# Shaping a nanobody against a phenylalanine–tRNA ligase domain

A glutamate, flanked by a tryptophan and a pair of isoleucines, places a negative charge on an otherwise largely hydrophobic stretch of β-strand. It belongs to the target, the FDX-ACB domain of the phenylalanine–tRNA ligase beta subunit from *Mycoplasmoides gallisepticum*. The binder is a nanobody. All structures and binding outcomes here are computed predictions, and none has been measured.

Target sequence: DHYQEVTRDITFQLKNEVDFNSFINVINSFNKLSKWEIISIFDATNQIDTNKTYQPTKYTVRCYLKQGDKTYTTKEINQIFDELIDLMKTKQILI

Starting nanobody: QVQLQESGGGLVQAGGSLRLSCAASGNTGIIFYLGWYRQAPGKEREFVAAISTDGDTIYADSVKGRFTISRDNAKNTVYLQMNSLKPEDTAVYYCASLGGSYWGQGTQVTVSS

Co-folded model of the target and the binder:
């Protein structure tokens, strides 16, 4: 309660073959988030666009860190989100 | 607080259709995407579909082309139209925010062969 809640918005692109359930399972396996929510999805291929080249969909996720037993430093916060990104890359869901 | 109340579940024969409703009340402005998860007996809960306040939709691959999610912002209600139902669609369907912070109590959908 005396620790500030830490949030970060991360934006990424999923590989086309990745079902959204696979992404959900990967992000839910990351044990340092208390919760997350998608706050935007941008799919250029569904827009009025004279360029018909395929564009991967971009997802922006608001991530909330679990409150720990200490206040996180900026370096620690950055490392936690580097771990999340690395997890998603290791699971081969990110472009 | 946010409250989510599902309705519209039931028993239907394969090939049939069913429409679920989820009425949201309370401080709903903090939910960007509202939608549905389902859980079949003996299986983990899985994402089905979600829709944003702006009408953007996401579908799981297993339901694309068969299910349609829609939203009535004036009523704070989300609908899941389920067509061409299959026995493997049998599950408890939960209304939920996409990230899983808010959940309804669930409604049973049973598809008989």
């Amino acid at each position: 309660d005396h620790y500030q809640e830490v949030t970060r918005d991360i934006t990424f692109q999923l590989k086309n073959e990745v079902d959204f359930n696979s992404f959900i399972n990967v992000i839910n396996s990351f044990n340092k988030l208390s919760k997350w929510e998608i706050i935007s999805i941008f799919d250029a291929t569904n827009q009025i666009d004279t360029n018909k080249t395929y564009q991967p969909t971009k997802y922006t996720v608001r991530c909330y860190l679990k409150q720990g037993d200490k206040t996180y430093t900026t370096k620690e916060i950055n490392q936690i989100f580097d771990e999340l990104i690395d997890l998603m890359k290791t699971k081969q869901i990110l472009i | 607080q946010v409250q989510l109340q599902e309705s519209g579940g039931g028993l239907v024969q394969a090939g049939g259709s069913l429409r679920l409703s989820c009425a949201a009340s309370g401080n709903t402005g903090i939910i960007f995407y509202l939608g549905w998860y389902r859980q079949a007996p003996g299986k983990e809960r899985e994402f089905v579909a979600a829709i944003s306040t702006d009408g953007d939709t996401i579908y799981a691959d297993s339901v694309k082309g068969r299910f349609t999610i829609s939203r009535d912002n004036a009523k704070n209600t989300v609908y899941l139209q389920m067509n061409s139902l299959k026995p493997e669609d049998t599950a408890v369907y939960y209304c939920a925010s996409l990230g899983g912070s808010y959940w309804g109590q669930g409604t049973q959908v049973t598809v008989s062969s």

Residues are numbered sequentially along each chain, without an antibody numbering scheme. The site comprises the target's strand from Lys35 to Phe42, the helical residues Phe20, Asn21 and Ile24, and their neighbours. Every substitution is in the binder, and each candidate is compared with the template, the best design so far.

## Phe32Thr

Phe32, in CDR1, rests against target Ile39. With threonine here, predicted affinity decreases. The candidate has no reliable docked position, but a small polar side chain would probably cover the isoleucine less well than an aromatic ring.

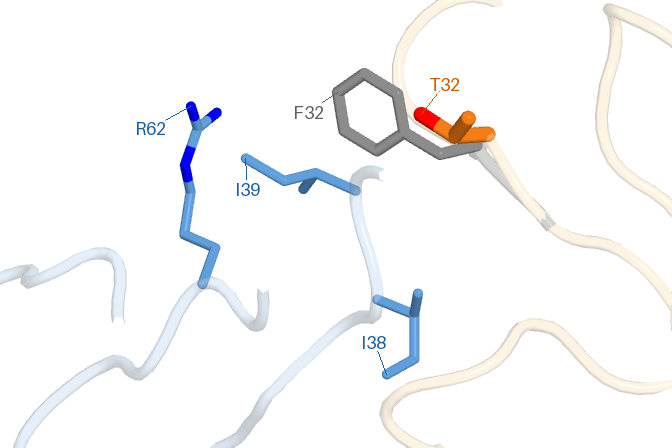
Phe32Thr is overlaid on the template's pose near target Ile38, Ile39 and Arg62, with the old side chain gray, the new one orange and target residues blue. Here and below, any dashes link polar atoms that lie close in one sampled model; the text goes by what most predictions agree on, which may be fewer bonds.

## Gly99Pro

The backbone of Gly99, in CDR3, hydrogen-bonds to target Glu37. Proline is predicted to be damaging, and no dependable complex emerges. Its ring restricts the backbone and removes the amide hydrogen, either of which could disturb that bond.

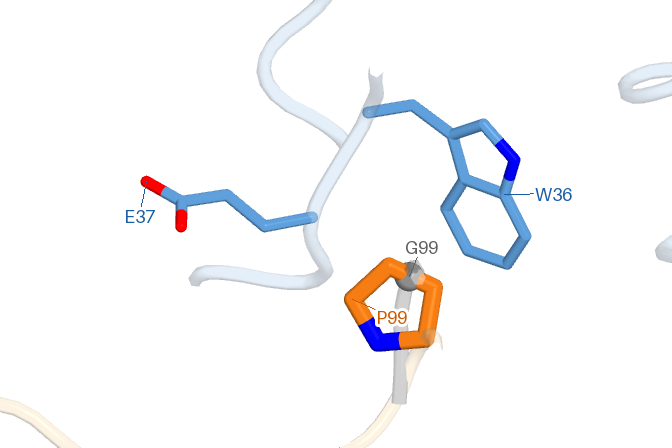
Gly99Pro is shown with target Trp36 and Glu37.

## Ile58Phe+Leu98Asn

Ile58 in CDR2 contacts target Phe20 and Ile41, while Leu98 in CDR3 contacts target Phe20 and Ile38. The modelled interaction gets weaker, and the binder's placement becomes uncertain. Phenylalanine may crowd its neighbours, or asparagine may suit the hydrophobic surface poorly; the effects cannot be separated.

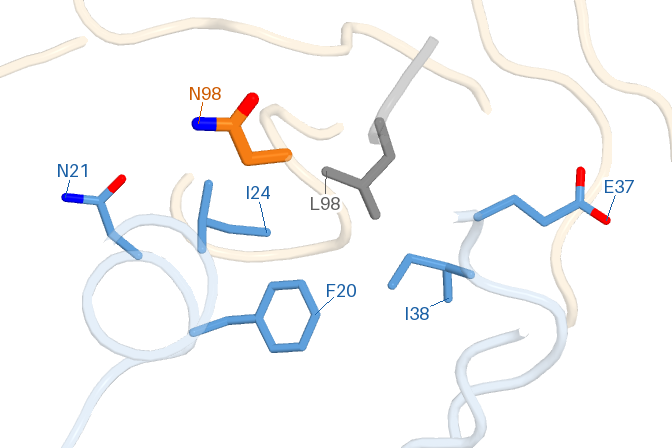
Leu98Asn is shown with target Phe20, Asn21, Ile24, Glu37 and Ile38.

## Ser97Leu

Ser97, in CDR3, forms a hydrogen bond with target Glu37. Predicted affinity decreases with leucine. No convincing pose is found, though a purely hydrocarbon side chain is plausibly a poor neighbour for a carboxylate.

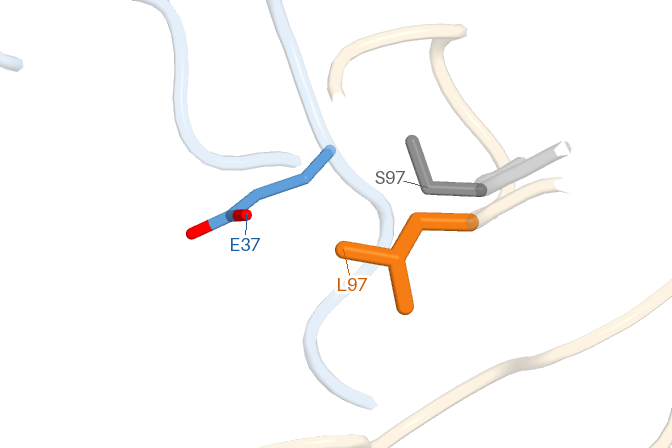
Ser97Leu is shown beside target Glu37.

## Leu98Gln+Ser101Gly

Leu98 lies against target Phe20 and Ile38, and Ser101, also in CDR3, hydrogen-bonds to target Glu37. The pair is predicted to be damaging and leaves the docking unresolved. It makes a hydrophobic position polar and removes a hydroxyl, and either could be responsible.

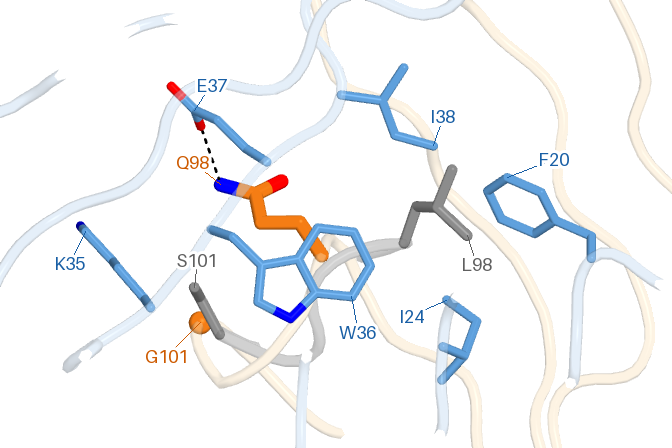
Leu98Gln+Ser101Gly is shown with target Phe20, Ile24, Lys35, Trp36, Glu37 and Ile38.

## Tyr33Asn

Tyr33, in CDR1, spans target Ile38, Ser40 and Ile41 and hydrogen-bonds to the Ile41 backbone. Asparagine makes the modelled interaction weaker. Without a trustworthy structure the cause is uncertain, but a short amide offers the isoleucines little nonpolar surface.

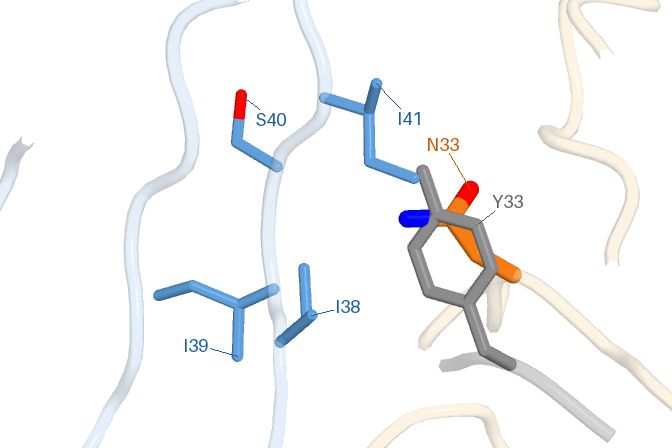
Tyr33Asn is shown with target Ile38, Ile39, Ser40 and Ile41.

## Tyr33Val+Ser97His

This candidate replaces both the tyrosine lying across target Ile38, Ser40 and Ile41 and the serine bonded to target Glu37. Predicted affinity increases greatly, and the candidate becomes the template.

Val33 packs against target Ile38, while His97 only grazes Glu37. Binder Asp56 now meets target Ile41, binder Ile58 reaches target Tyr59, and binder Leu98 reaches target Trp36. Binder Gly99 and Ser101 lose their hydrogen bonds to Glu37. The binder seems to settle differently, trading polar bonds for packing, although neither substitution can be credited alone.

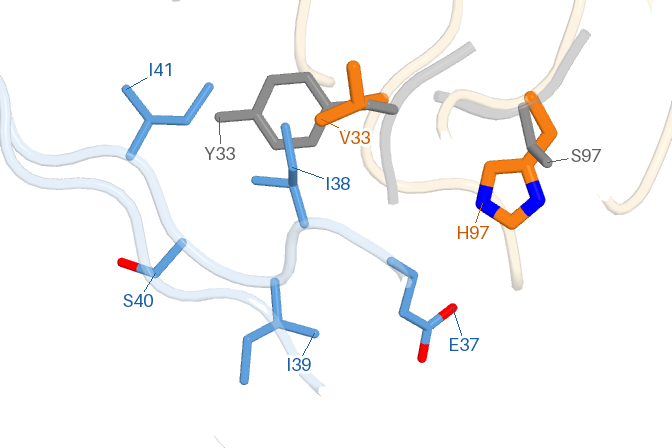
Tyr33Val+Ser97His is shown with target Glu37, Ile38, Ile39, Ser40 and Ile41.

## Ser52Arg+Leu98Tyr

Ser52, in CDR2, just brushes target Ile41, and Leu98 sits against target Trp36 and Ile38. The modelled interaction gets much weaker, with no credible pose. Both replacements are larger, so crowding at either position is a reasonable suspicion.

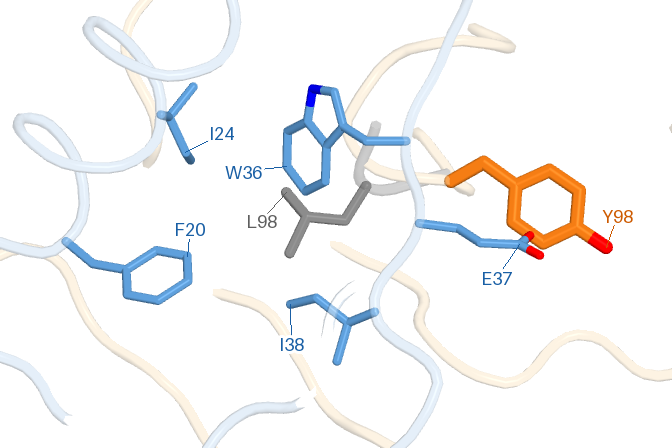
Leu98Tyr is overlaid on the template's pose near target Phe20, Ile24, Trp36, Glu37 and Ile38.

## Gly99Ala

Gly99 now makes only marginal contact with target Trp36. Alanine is predicted to be severely damaging, and the binder cannot be placed with confidence. The contacts do not explain so large an effect from one methyl group.

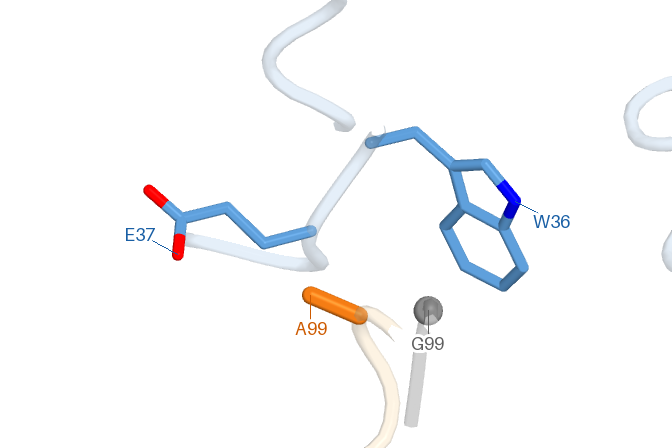
Gly99Ala is overlaid on the template's pose near target Trp36 and Glu37.

## Asp56Ser+Leu98Ile

Asp56, in CDR2, leans on target Ile41, and Leu98 on target Trp36 and Ile38. The pair is predicted to be tolerated, with no clear gain, so the template stays. Ser56 keeps the Ile41 contact, while Ile98 keeps Trp36 but loses Ile38. Both substitutions may be mild, or their effects may cancel.

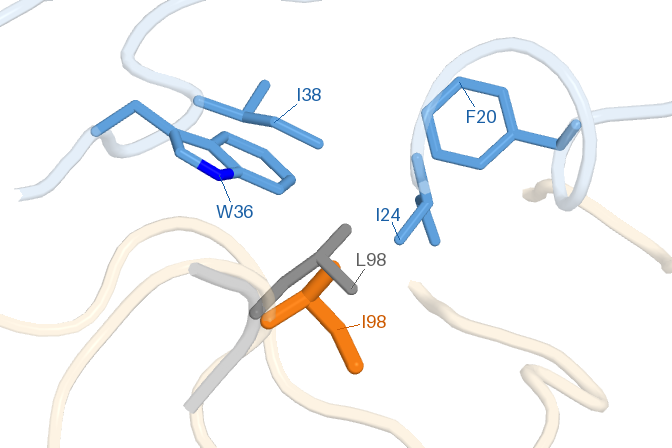
Leu98Ile is shown with target Phe20, Ile24, Trp36 and Ile38.

## Val33Trp

Val33 packs against target Ile38. With tryptophan in its place, predicted affinity decreases sharply.

Trp33 touches target Glu37, Ile38 and Ile41 and hydrogen-bonds to the Ile38 backbone. Binder Phe32 gains contact with target Glu37, and binder Tyr37 with target Ile24. However, binder Asp56 leaves target Ile41 and binder Ile58 leaves target Tyr59. The large ring probably pushes CDR2 away, so extra local contacts need not improve the overall fit.

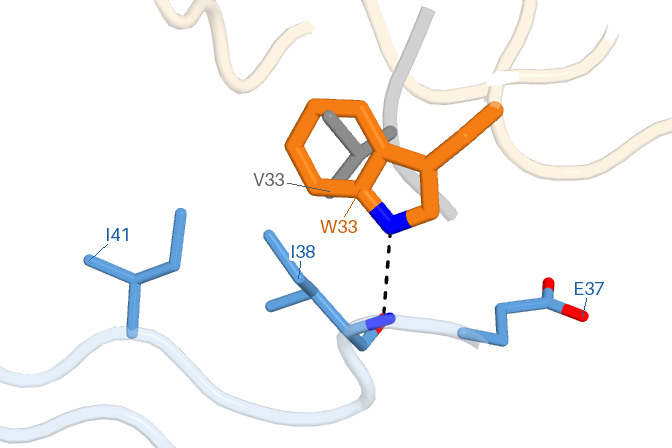
Val33Trp is shown with target Glu37, Ile38 and Ile41.

## Asp56Thr

Asp56 rests on target Ile41. Threonine is predicted to be damaging. It keeps that contact and adds a hydrogen bond to target Asn46, and binder Val33 and Ser52 now pack against Ile41 too. Binder Leu98, though, loses target Trp36, suggesting that a shift toward one end of the strand costs packing at the other.

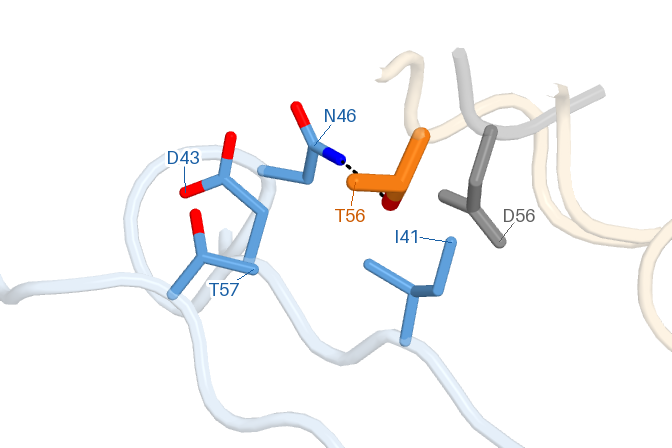
Asp56Thr is shown with target Ile41, Asp43, Asn46 and Thr57.

## Ser52Asn+Ser101Asn

These serines make only glancing contacts, Ser52 with target Ile41 and Ser101 with target Lys35. Predicted affinity decreases steeply, and no well-defined complex results. One position or both may lack room for an amide, but the contacts give little explanation.

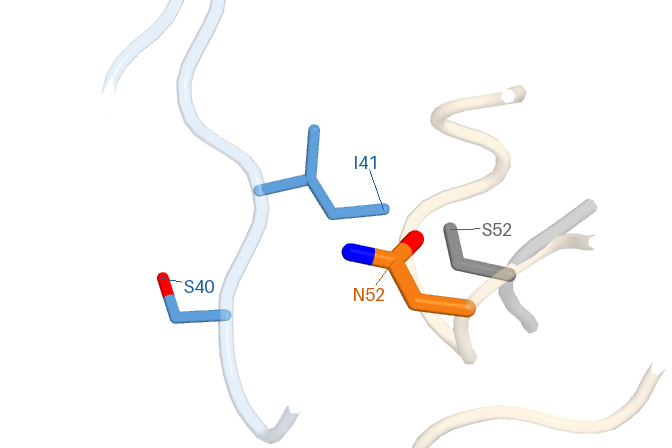
Ser52Asn is shown with target Ser40 and Ile41.

## His97Asn

His97 scarcely reaches target Glu37. Asparagine is predicted to be advantageous, and this candidate becomes the template. Asn97 makes no consistent target contact, so no direct bond accounts for the gain. A smaller polar residue may simply fit more easily beside the glutamate.

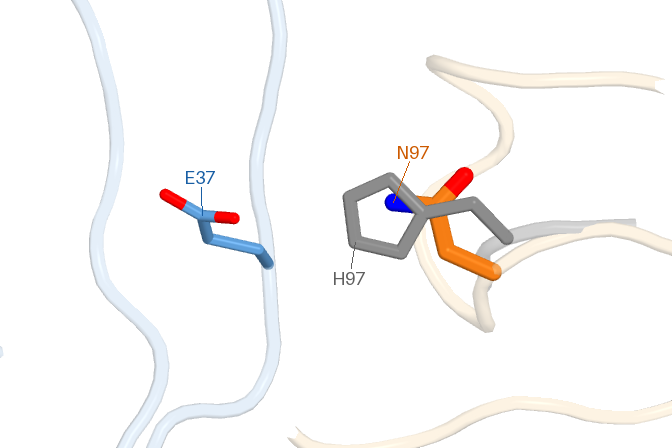
His97Asn is shown beside target Glu37.

## Leu98Val

In the current template, Leu98 contacts target Phe20, Trp36 and Ile38. With valine the modelled interaction gets stronger, and the substitution is carried forward.

Val98 keeps those partners and adds a backbone-to-backbone hydrogen bond with Ile38. Binder Asn97 now hydrogen-bonds to target Glu37, and binder Val33 extends to target Ile39 and Ile41, while binder Phe32 loses target Ser40 and Ile41. The shorter side chain probably lets CDR3 approach the strand while remaining hydrophobic.

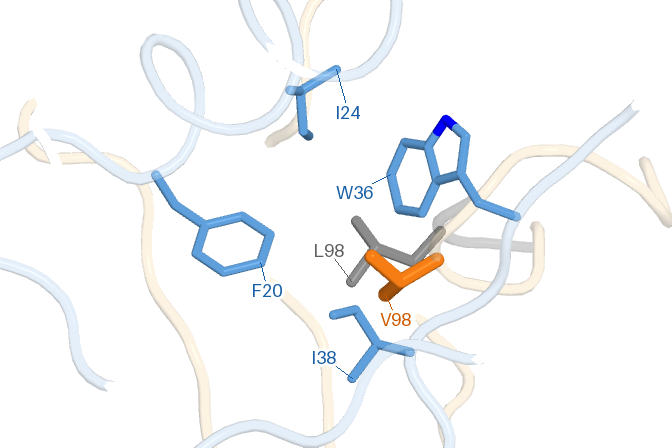
Leu98Val is shown with target Phe20, Ile24, Trp36 and Ile38.

## Gly99Ile

Gly99 lightly touches target Trp36 and Glu37. Isoleucine leaves predicted affinity essentially unchanged, and the template keeps its glycine.

Ile99 packs against target Trp36 and forms a backbone-to-backbone hydrogen bond with it. Binder Val98 exchanges target Phe20 and Trp36 for Lys35 and Glu37, and binder Asn97 loses its bond to Glu37. Gains and losses appear to balance. Because alanine is damaging in an earlier template, size alone cannot explain this position.

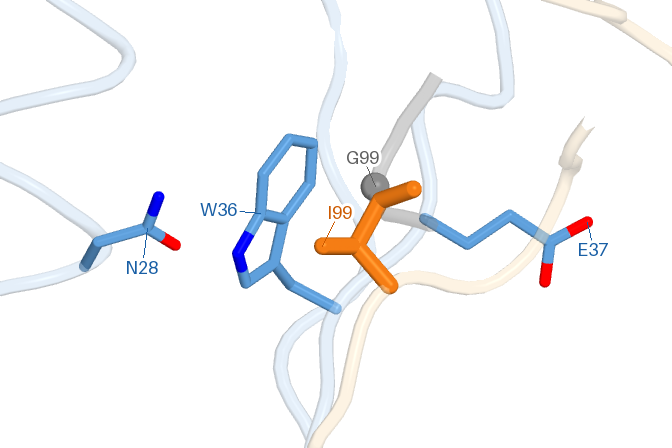
Gly99Ile is shown with target Asn28, Trp36 and Glu37.

## The final design and what the target favors

The best design is Tyr33Val+Ser97Asn+Leu98Val, with a confidently modelled interface and a predicted affinity far above that of the starting nanobody.

Final sequence: QVQLQESGGGLVQAGGSLRLSCAASGNTGIIFVLGWYRQAPGKEREFVAAISTDGDTIYADSVKGRFTISRDNAKNTVYLQMNSLKPEDTAVYYCANVGGSYWGQGTQVTVSS

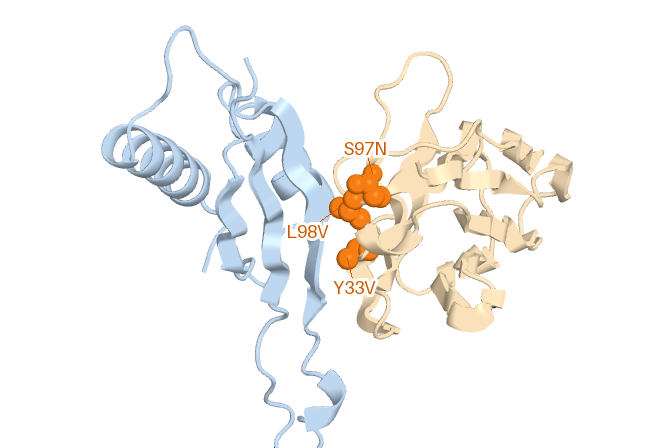
The final complex is shown with the target pale blue, the binder pale orange and the side chains that differ from the start as orange spheres.

The predictions favor compact hydrophobic side chains against the target's strand. Binder Val33 covers target Ile38, Ile39 and Ile41, while binder Val98 meets target Phe20, Trp36 and Ile38 and bonds to the strand backbone. Beside target Glu37, they favor a small polar residue, asparagine, at binder position 97.

Around this core, binder Phe32 covers target Ile39, and binder Ile58 contacts target Phe20, Ile41 and Tyr59. In the framework, Phe47 packs against target Phe20 and Ile24 and bonds through its backbone to Asn21, while Asp61 bonds through its backbone to target Asp19; neither is varied here. Binder Asp56 rests on target Ile41 and is favored over threonine despite the nearby negative charge of target Asp43.

The predictions disfavor threonine at binder position 32, asparagine or tryptophan at 33, leucine at 97, and proline or alanine at 99. Polar or aromatic residues at 98 and larger residues at 52 also fare poorly, though only in paired substitutions. Overall, a close fit along the strand appears to matter more than any added contact.